How can a small antibody domain hold a protein surface where helices, strands and loops meet? The site considered here, on a bacterial holo-[acyl-carrier-protein] synthase, mixes charged side chains, small hydrophobic patches and exposed backbone. Polar groups give up water when they are buried, so a binder has to offer them partners while also fitting the nonpolar surface between them.

The target sequence is: MKGIGIDIIEIGRIKDAVNNYGEKFLRRVYSPTEIKYCTRQKAYRIPELAVRFAAKEAYSKAMGTGIKGFGRSNRGLEWQDIEIVNNQDGKPHLSFQGKILDNVQVSLSHSRDYAVASVYVES

The starting binder is a nanobody of 113 residues: QVQLVESGGGLVQPGRSLRLSCAASGYTVSEYVNAWYRQAPGKQRELVASILFGDSTIYADSVKGRFTISRDNGKNTVYLQMNSLKPEDTAVYYCNVGSTRYWGQGTQVTVSS

Predicted complex (target, then binder):
């Protein structure tokens, strides 16, 4: 199955979620590995969190599965099952349930105010 | 099915070293993100180290420079070399794969005079 997904998000929305919900938000959406990558000396790198949030949404769009909402939603992929992991050069890759996916390409970018991610899935 | 079997824990004095091993079956370690976590009494389980594709690694601040995660793809085994051990490293250490899905039974590490 082939698919493409794109998502754009305001970085401020992620900043607000972190400020308002802290670890509850972070542990719902990100793996501990992702949180560690996005943390520098106890400060969160909000743009990196935002672009990973967008990437997980983009992946769910490319798969056509949706992603679980907060609260009582049971539909879609689990947020933590989708991980954005980086090599030593900083190139992002996507893993699903821990498996690094060779058939998926991900590109991440952000400006001051917006984060965008694109995901291409080749079956 | 995925199985993770930790070994190498024990009681050691501060400043000494231990090497933990995680023998994996049911998946290929080189294709997955593998991690070590630990849980001290009365505390939540915390990430110690992850090994990613291309052998990229991530460490908790408290262990950086002292612990090294590695893997041997031929033996399908993940390692944690633990040097300069401190009493605060005392915990049950768990091998992990599949994000939060698969865990070993854990191996106790105790650092005490």
């Amino acid at each position: 199955m082939k698919g493409i997904g794109i998502d754009i998000i305001e970085i401020g929305r992620i900043k607000d979620a972190v400020n308002n919900y802290g670890e509850k938000f972070l542990r719902r959406v990100y793996s501990p590995t992702e949180i560690k990558y996005c943390t520098r000396q106890k400060a969160y790198r909000i743009p990196e969190l935002a672009v990973r949030f967008a990437a997980k949404e983009a992946y769910s769009k490319a798969m056509g599965t949706g992603i679980k909402g907060f609260g009582r939603s049971n539909r879609g992929l689990e947020w933590q099952d989708i991980e954005i992991v980086n090599n030593q050069d900083g190139k992002p890759h996507l893993s699903f349930q821990g498996k690094i996916l060779d058939n998926v390409q991900v590109s991440l970018s952000h400006s001051r105010d917006y984060a965008v991610a694109s995901v291409y899935v080749e079956s | 099915q995925v199985q993770l079997v930790e070994s190498g824990g024990g009681l050691v004095q501060p400043g000494r070293s231990l090497r933990l091993s995680c023998a994996a079956s049911g998946y290929t370690v080189s294709e997955y993100v593998n991690a070590w976590y630990r849980q001290a009494p009365g505390k939540q389980r915390e990430l110690v180290a992850s090994i990613l594709f291309g052998d990229s690694t991530i460490y908790a601040d408290s262990v950086k420079g002292r612990f090294t995660i590695s893997r041997d793809n031929g033996k399908n085994t993940v390692y944690l070399q633990m040097n300069s051990l401190k009493p605060e490293d005392t915990a049950v250490y768990y091998c992990n794969v599949g994000s939060t899905r698969y865990w070993g039974q854990g191996t106790q590490v105790t650092v005490s005079s």

Positions are numbered sequentially along each chain, without an antibody numbering scheme. All structures and binding effects described here are computed, and only experiments could confirm them.

In the starting model, the binder's CDR1 forms backbone hydrogen bonds with target G98 and I100. CDR2 stretches from target T33, K36 and Y37 across to the strand carrying V85, N86 and N87, while CDR3 meets target Q80, D81 and Q97. Each trial modifies the best design so far and is compared with it.

Trial 1 changes R to Y at position 101 in CDR3, where the arginine forms a salt bridge with target D81 and rests against Q97. Predicted binding is much weaker, and the starting design stays. Tyrosine touches both residues and hydrogen bonds to D81, but the charge pairing is gone, as is a hydrogen bond from binder S99 to the backbone of target Q80. The ring may suit this spot poorly and disturb its neighbors in the loop.

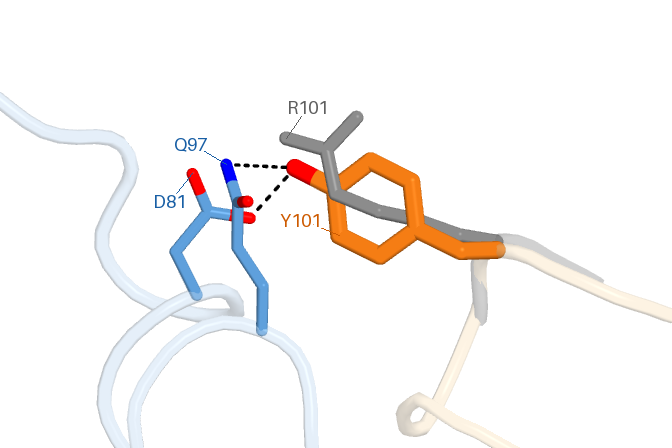
R to Y at position 101 beside target D81 and Q97, with the old side chain in gray, the new one in orange and target residues in blue. Only one of the repeated predictions is pictured each time, with dashes for its possible hydrogen bonds; only those that persist from model to model count as bonds in the text.

Trial 2 takes the same arginine, with its contacts to target D81 and Q97, and changes R to Q at position 101. This design underperforms by a wide margin in silico and is dropped. Glutamine only grazes Q97 and no longer engages D81, so it seems to give up the arginine's contacts without supplying a substitute.

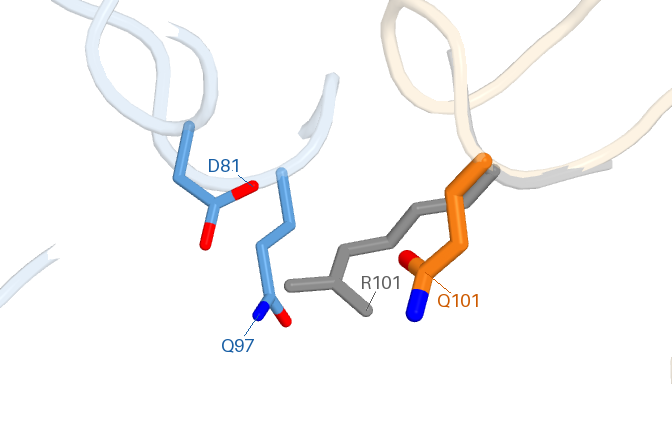
R to Q at position 101, shown with target D81 and Q97.

Trial 3 combines S to T at position 50 with T to R at position 100. The serine, in CDR2, hydrogen bonds to target T33, and the threonine, in CDR3, has only marginal contact with target Q80. The pair is computed to be favorable, and both changes are carried forward. Binder T50 keeps the hydrogen bond and also nestles against T33, plausibly through its extra methyl group. Binder R100 reaches target P32, while binder F53 loses contact with target N87 in this model. Either change, or both, could account for the gain.

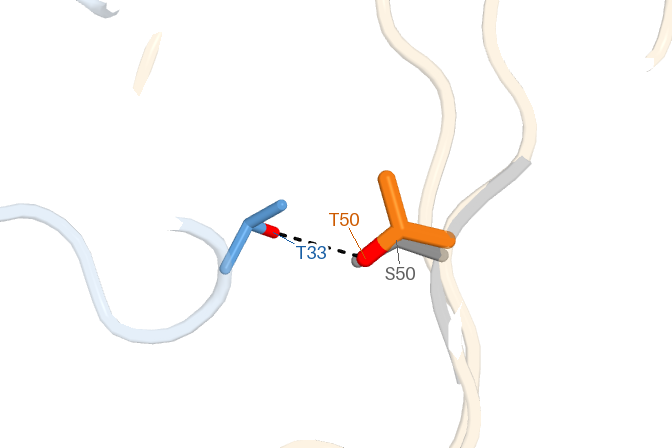
S to T at position 50, next to target T33.

Trial 4 changes S to N at position 99 in CDR3. In the current model, the serine hydrogen bonds to target E83 and the backbone of G98, and lies against Q97. The modelled interaction gets stronger, making this the best design so far. Asparagine takes up different partners, touching target S31 and hydrogen bonding to both the backbone and side chain of Q80. The likely advantage is that a somewhat larger residue spans the space between S31 and Q80.

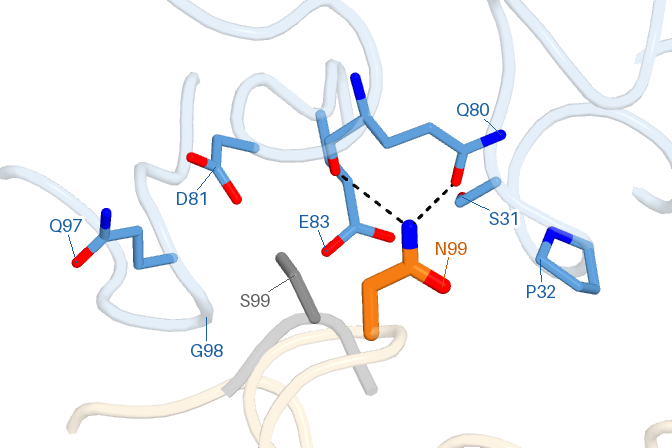
S to N at position 99, among target S31, P32, Q80, D81, E83, Q97 and G98.

Trial 5 changes Y to D at position 32, a CDR1 residue that lies against target G98 and K99. The variant ranks far lower and is discarded. No reliable bound arrangement emerges, so there are no new contacts to interpret. Glycine leaves the backbone open for a flat ring to cover, and a short, charged aspartate probably cannot do that job.

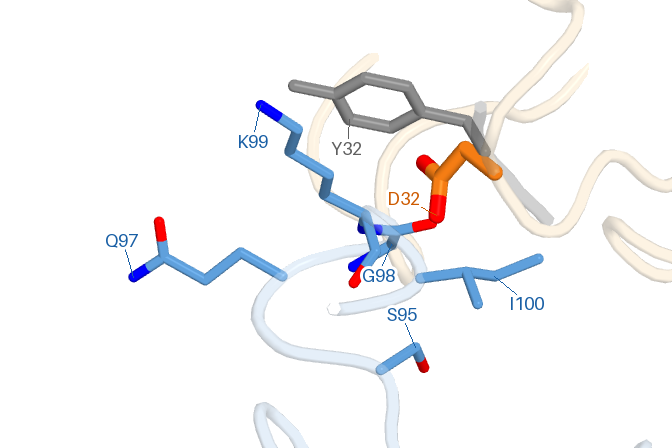
Y to D at position 32, with the variant laid onto the earlier design's pose near target S95, Q97, G98, K99 and I100.

Trial 6 changes Y to R at position 32, again replacing the ring that covers target G98 and K99. Predicted binding is far weaker, so tyrosine stays. Arginine retains contact with both residues and even adds a hydrogen bond to the backbone of target Q97. Since either charge fares badly here, the broad, neutral aromatic surface is probably what matters.

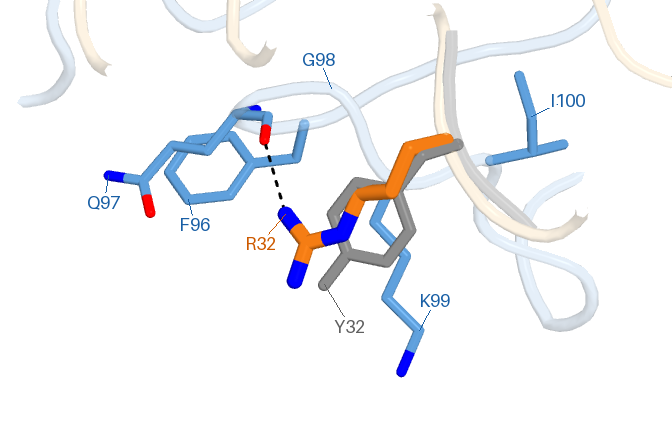
Y to R at position 32, alongside target F96, Q97, G98, K99 and I100.

Trial 7 changes R to E at position 100. As now modelled, this arginine forms a salt bridge with target E78 and leans on Q80. The charge reversal is computed to be unfavorable and is not kept. Glutamate finds no lasting contact with the target. With target E78 and D81 nearby, repulsion between like charges is a reasonable explanation.

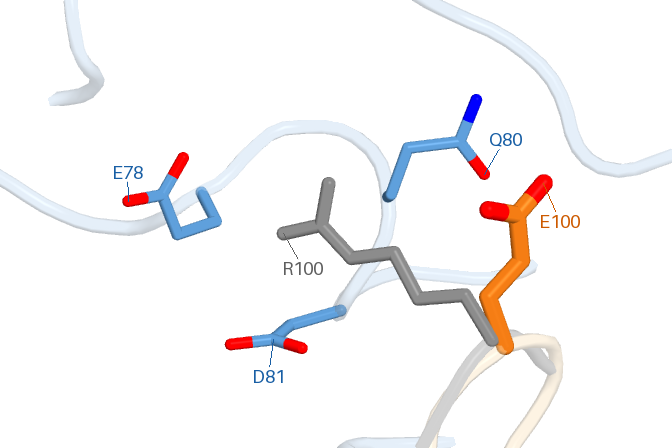
R to E at position 100, near target E78, Q80 and D81.

Trial 8 pairs I to Y at position 58 with R to Y at position 101. The isoleucine, in CDR2, sits against target K36 and Y37, and the arginine meets target D81 and Q97. The combination ranks much lower, and neither change is retained.

Binder Y58 adds target T33 to its neighbors, and Y101 again trades the salt bridge for a hydrogen bond. Elsewhere, binder S56, Y59 and R100 gain polar contacts with target Q88, K36 and D81, respectively, while binder V33 loses target I100 and binder N99 loses target S31. Tyrosine at 101 fared badly alone and may explain the result, which leaves the effect of Y58 unknown.

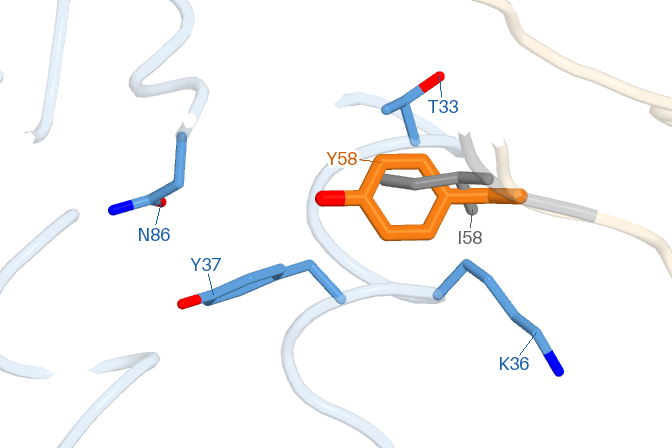
I to Y at position 58, with target T33, K36, Y37 and N86.

Trial 9 changes N to H at position 99, where asparagine touches target S31 and hydrogen bonds to Q80. Predicted binding is about the same, and asparagine remains. Histidine lacks those hydrogen bonds but fits against target S31, P32 and Q80, suggesting that surface contact can compensate for them.

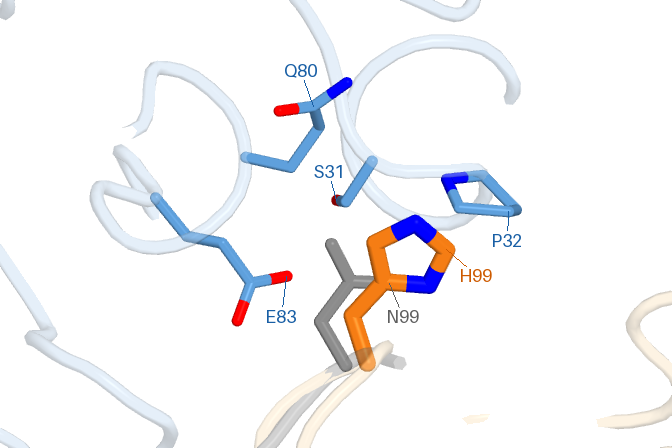
N to H at position 99, shown with target S31, P32, Q80 and E83.

Trial 10 changes E to A at position 31, a CDR1 residue whose backbone hydrogen bonds to the backbone of target I100. The ranking hardly moves, and the change is not adopted. Alanine makes the same bond, as one would expect for an interaction that uses no side-chain atoms.

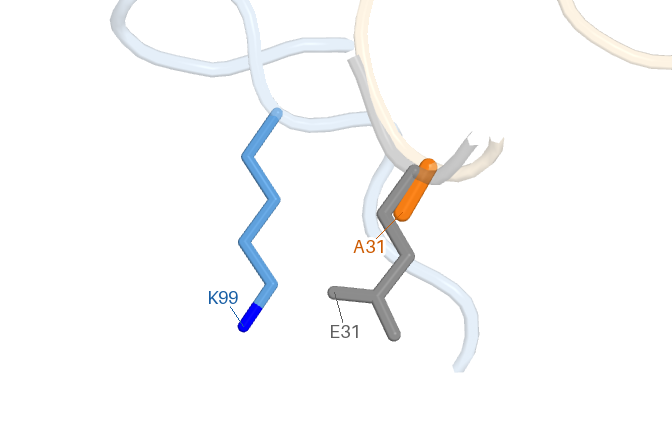
E to A at position 31, near target K99.

Trial 11 changes Y to S at position 59 in CDR2, where the tyrosine only brushes target K36. The two designs perform alike in silico, and tyrosine is left in place. Serine makes equally slight contact, so this side chain appears to lie outside the working interface.

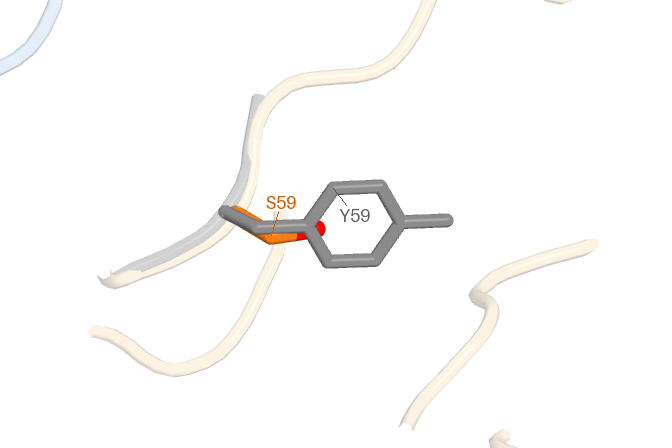
Y to S at position 59, with no target residue close enough to be drawn.

Trial 12 changes L to I at position 52, a CDR2 residue in hydrophobic contact with target V85. The variant outperforms the best design so far in silico and takes its place. Isoleucine touches the same valine, so the contacts alone do not explain the gain. Its branch lies closer to the backbone, which may give a snugger fit or steady the local conformation.

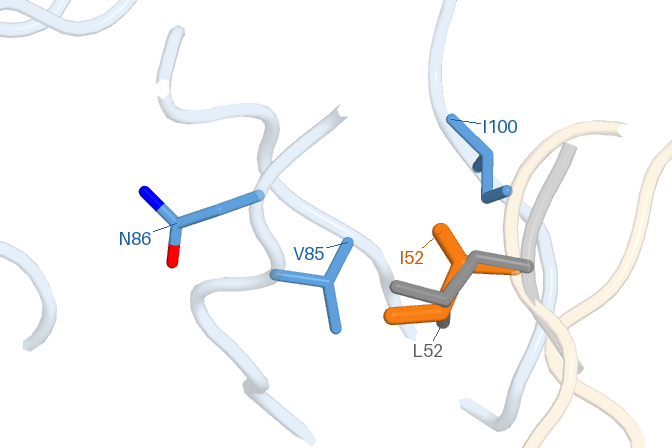
L to I at position 52, beside target V85, N86 and I100.

Trial 13 changes N to F at position 99, replacing the amide that meets target S31 and Q80. The modelled interaction is essentially unchanged, and asparagine is kept. Like histidine, phenylalanine lies against target S31, P32 and Q80. Its side chain cannot make conventional hydrogen bonds, which supports the idea that filling this space matters more than polarity.

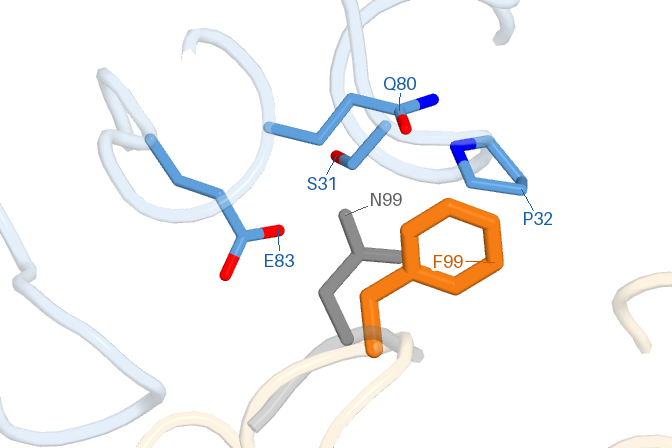
N to F at position 99, among target S31, P32, Q80 and E83.

Trial 14 combines D to G at position 55 with N to S at position 99. The aspartate, in CDR2, rests on target Q88, and the asparagine spans target S31 and Q80. Predicted binding is weaker, so both changes are dropped. Glycine scarcely reaches Q88, and serine keeps only the hydrogen bond to the Q80 backbone. The result agrees with the earlier preference for asparagine over serine, although the glycine may also contribute.

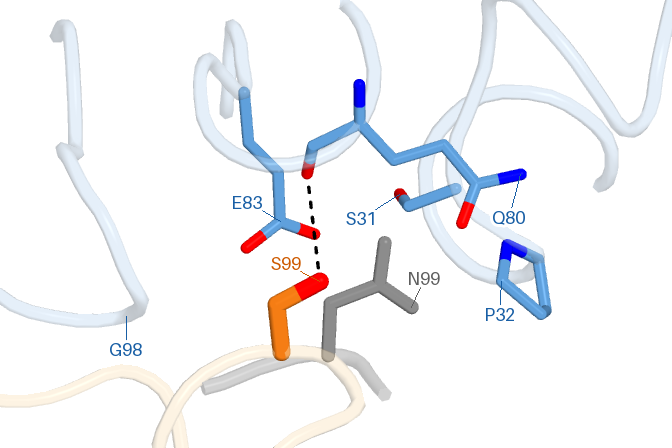
N to S at position 99, with target S31, P32, Q80, E83 and G98.

Trial 15 changes R to L at position 101, removing the side chain that pairs with target D81 and lies along Q97. The design ranks about level with the best so far, which keeps its arginine. Leucine preserves the Q97 contact without any salt bridge, so the charge pair is evidently dispensable in this design. An aliphatic surface against Q97 may serve better than tyrosine or glutamine did, but those were tried in earlier designs and the comparison is imperfect.

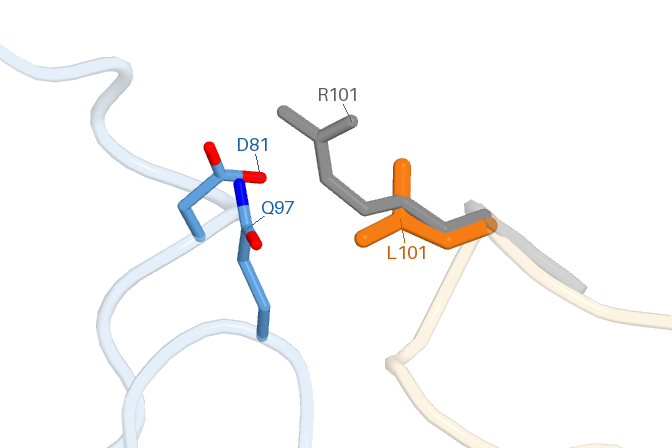
R to L at position 101, beside target D81 and Q97.

Trial 16 changes E to Y at position 31, the residue joined backbone to backbone with target I100. The change is computed to be roughly neutral and is not carried forward. Tyrosine keeps that hydrogen bond and adds no other contact. Acidic, small and aromatic residues all behave similarly here, presumably because the backbone does the work.

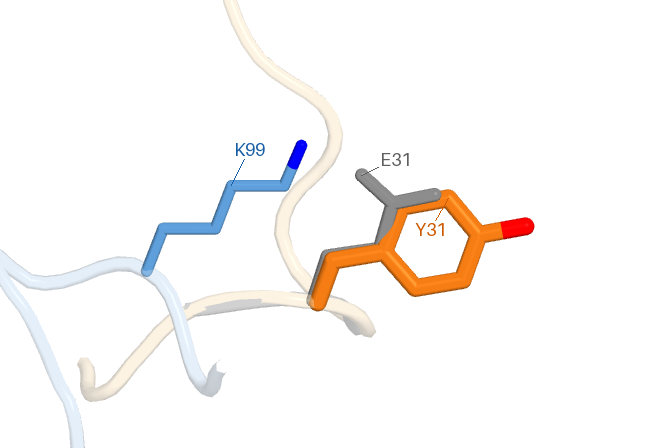
E to Y at position 31, close to target K99.

Trial 17 changes V to K at position 33 in CDR1. The valine sits against target V85 and I100, and its backbone hydrogen bonds to that of G98. The modelled interaction gets much weaker, and valine stays. Lysine preserves the backbone bond, touches target T33 and forms a salt bridge with E83, while binder F53 gains contact with target V85. However, position 33 no longer touches V85 or I100. The new charge pair probably cannot repay the lost hydrophobic fit and the cost of stripping water from lysine.

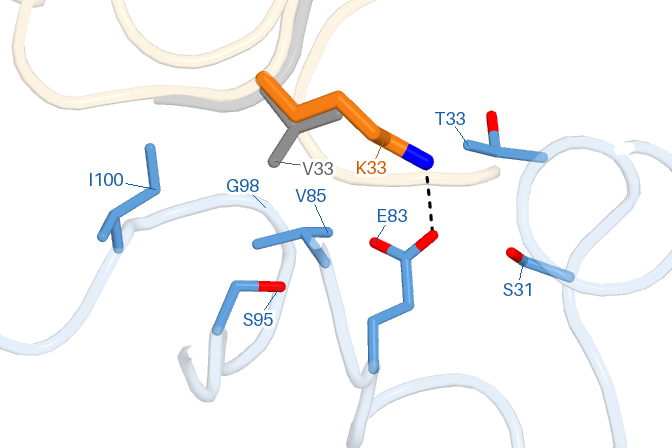
V to K at position 33, surrounded by target S31, T33, E83, V85, S95, G98 and I100.

Trial 18 changes F to S at position 53, where the CDR2 ring contacts target N87, H93 and I100. Predicted binding shows little difference, and phenylalanine is retained. Serine makes only glancing contact with N87. The contacts do not explain why so much can be removed at so little cost, a reminder that touching the target is no proof of contributing.

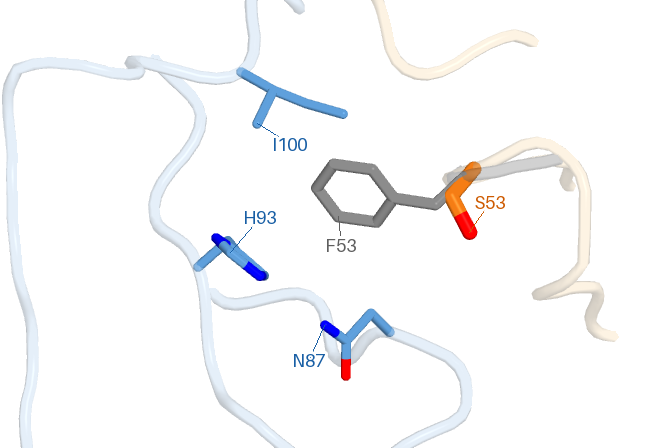
F to S at position 53, with target N87, H93 and I100.

Trial 19 changes I to F at position 58, where isoleucine lies against target K36 and Y37. This variant underperforms in silico and is set aside. Phenylalanine keeps contact with target Y37 but loses K36, while binder S56 gains a hydrogen bond to the backbone of target Q88. A compact, branched side chain may fit this helix surface better than a rigid ring.

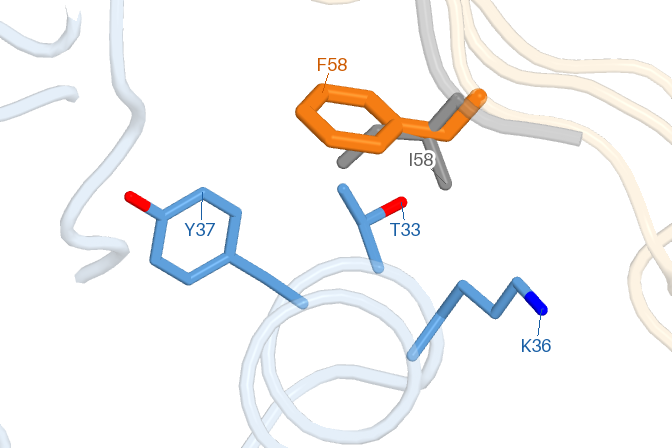
I to F at position 58, next to target T33, K36 and Y37.

The best design overall is the one from trial 12. It carries S to T at position 50, L to I at position 52, S to N at position 99 and T to R at position 100. It ranks far higher than the starting design, and its interface is predicted with confidence.

Its sequence is: QVQLVESGGGLVQPGRSLRLSCAASGYTVSEYVNAWYRQAPGKQRELVATIIFGDSTIYADSVKGRFTISRDNGKNTVYLQMNSLKPEDTAVYYCNVGNRRYWGQGTQVTVSS

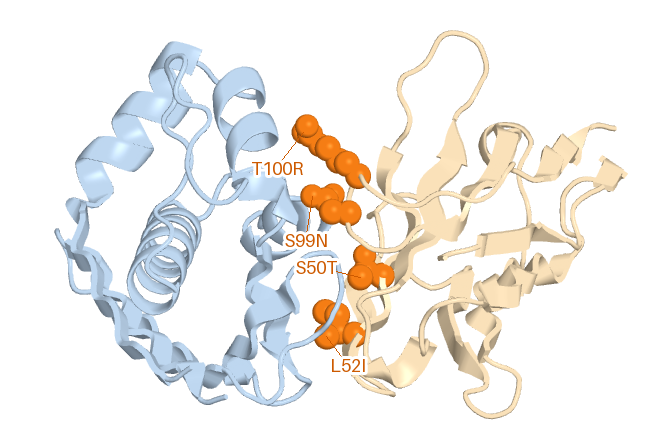
The whole final complex, with the target in pale blue, the binder in pale orange and the side chains that differ from the start as orange spheres.

For this target, the predictions favor a close, largely uncharged fit around the strand and loop bearing V85, G98 and I100. That means an aromatic ring at binder position 32, a small hydrophobic residue at 33 and isoleucine at 52, with the CDR1 backbone hydrogen bonds intact. Against the target helix bearing T33, K36 and Y37, they favor isoleucine at binder position 58 and are consistent with threonine at 50, whose gain came together with arginine at 100. Binder Y37, L47 and D61 also meet this helix but were not varied.

In CDR3, the predictions favor something larger than serine at 99, with asparagine, histidine and phenylalanine about equal. They prefer arginine to glutamate at 100, near the target's acidic residues, and accept arginine or leucine at 101. Binder positions 31, 53 and 59 tolerate the substitutions tried. The choices to avoid are a charge at binder position 32, lysine at 33, phenylalanine at 58, glutamate at 100, and tyrosine or glutamine at 101, along with trading a good nonpolar fit for an extra hydrogen bond or salt bridge.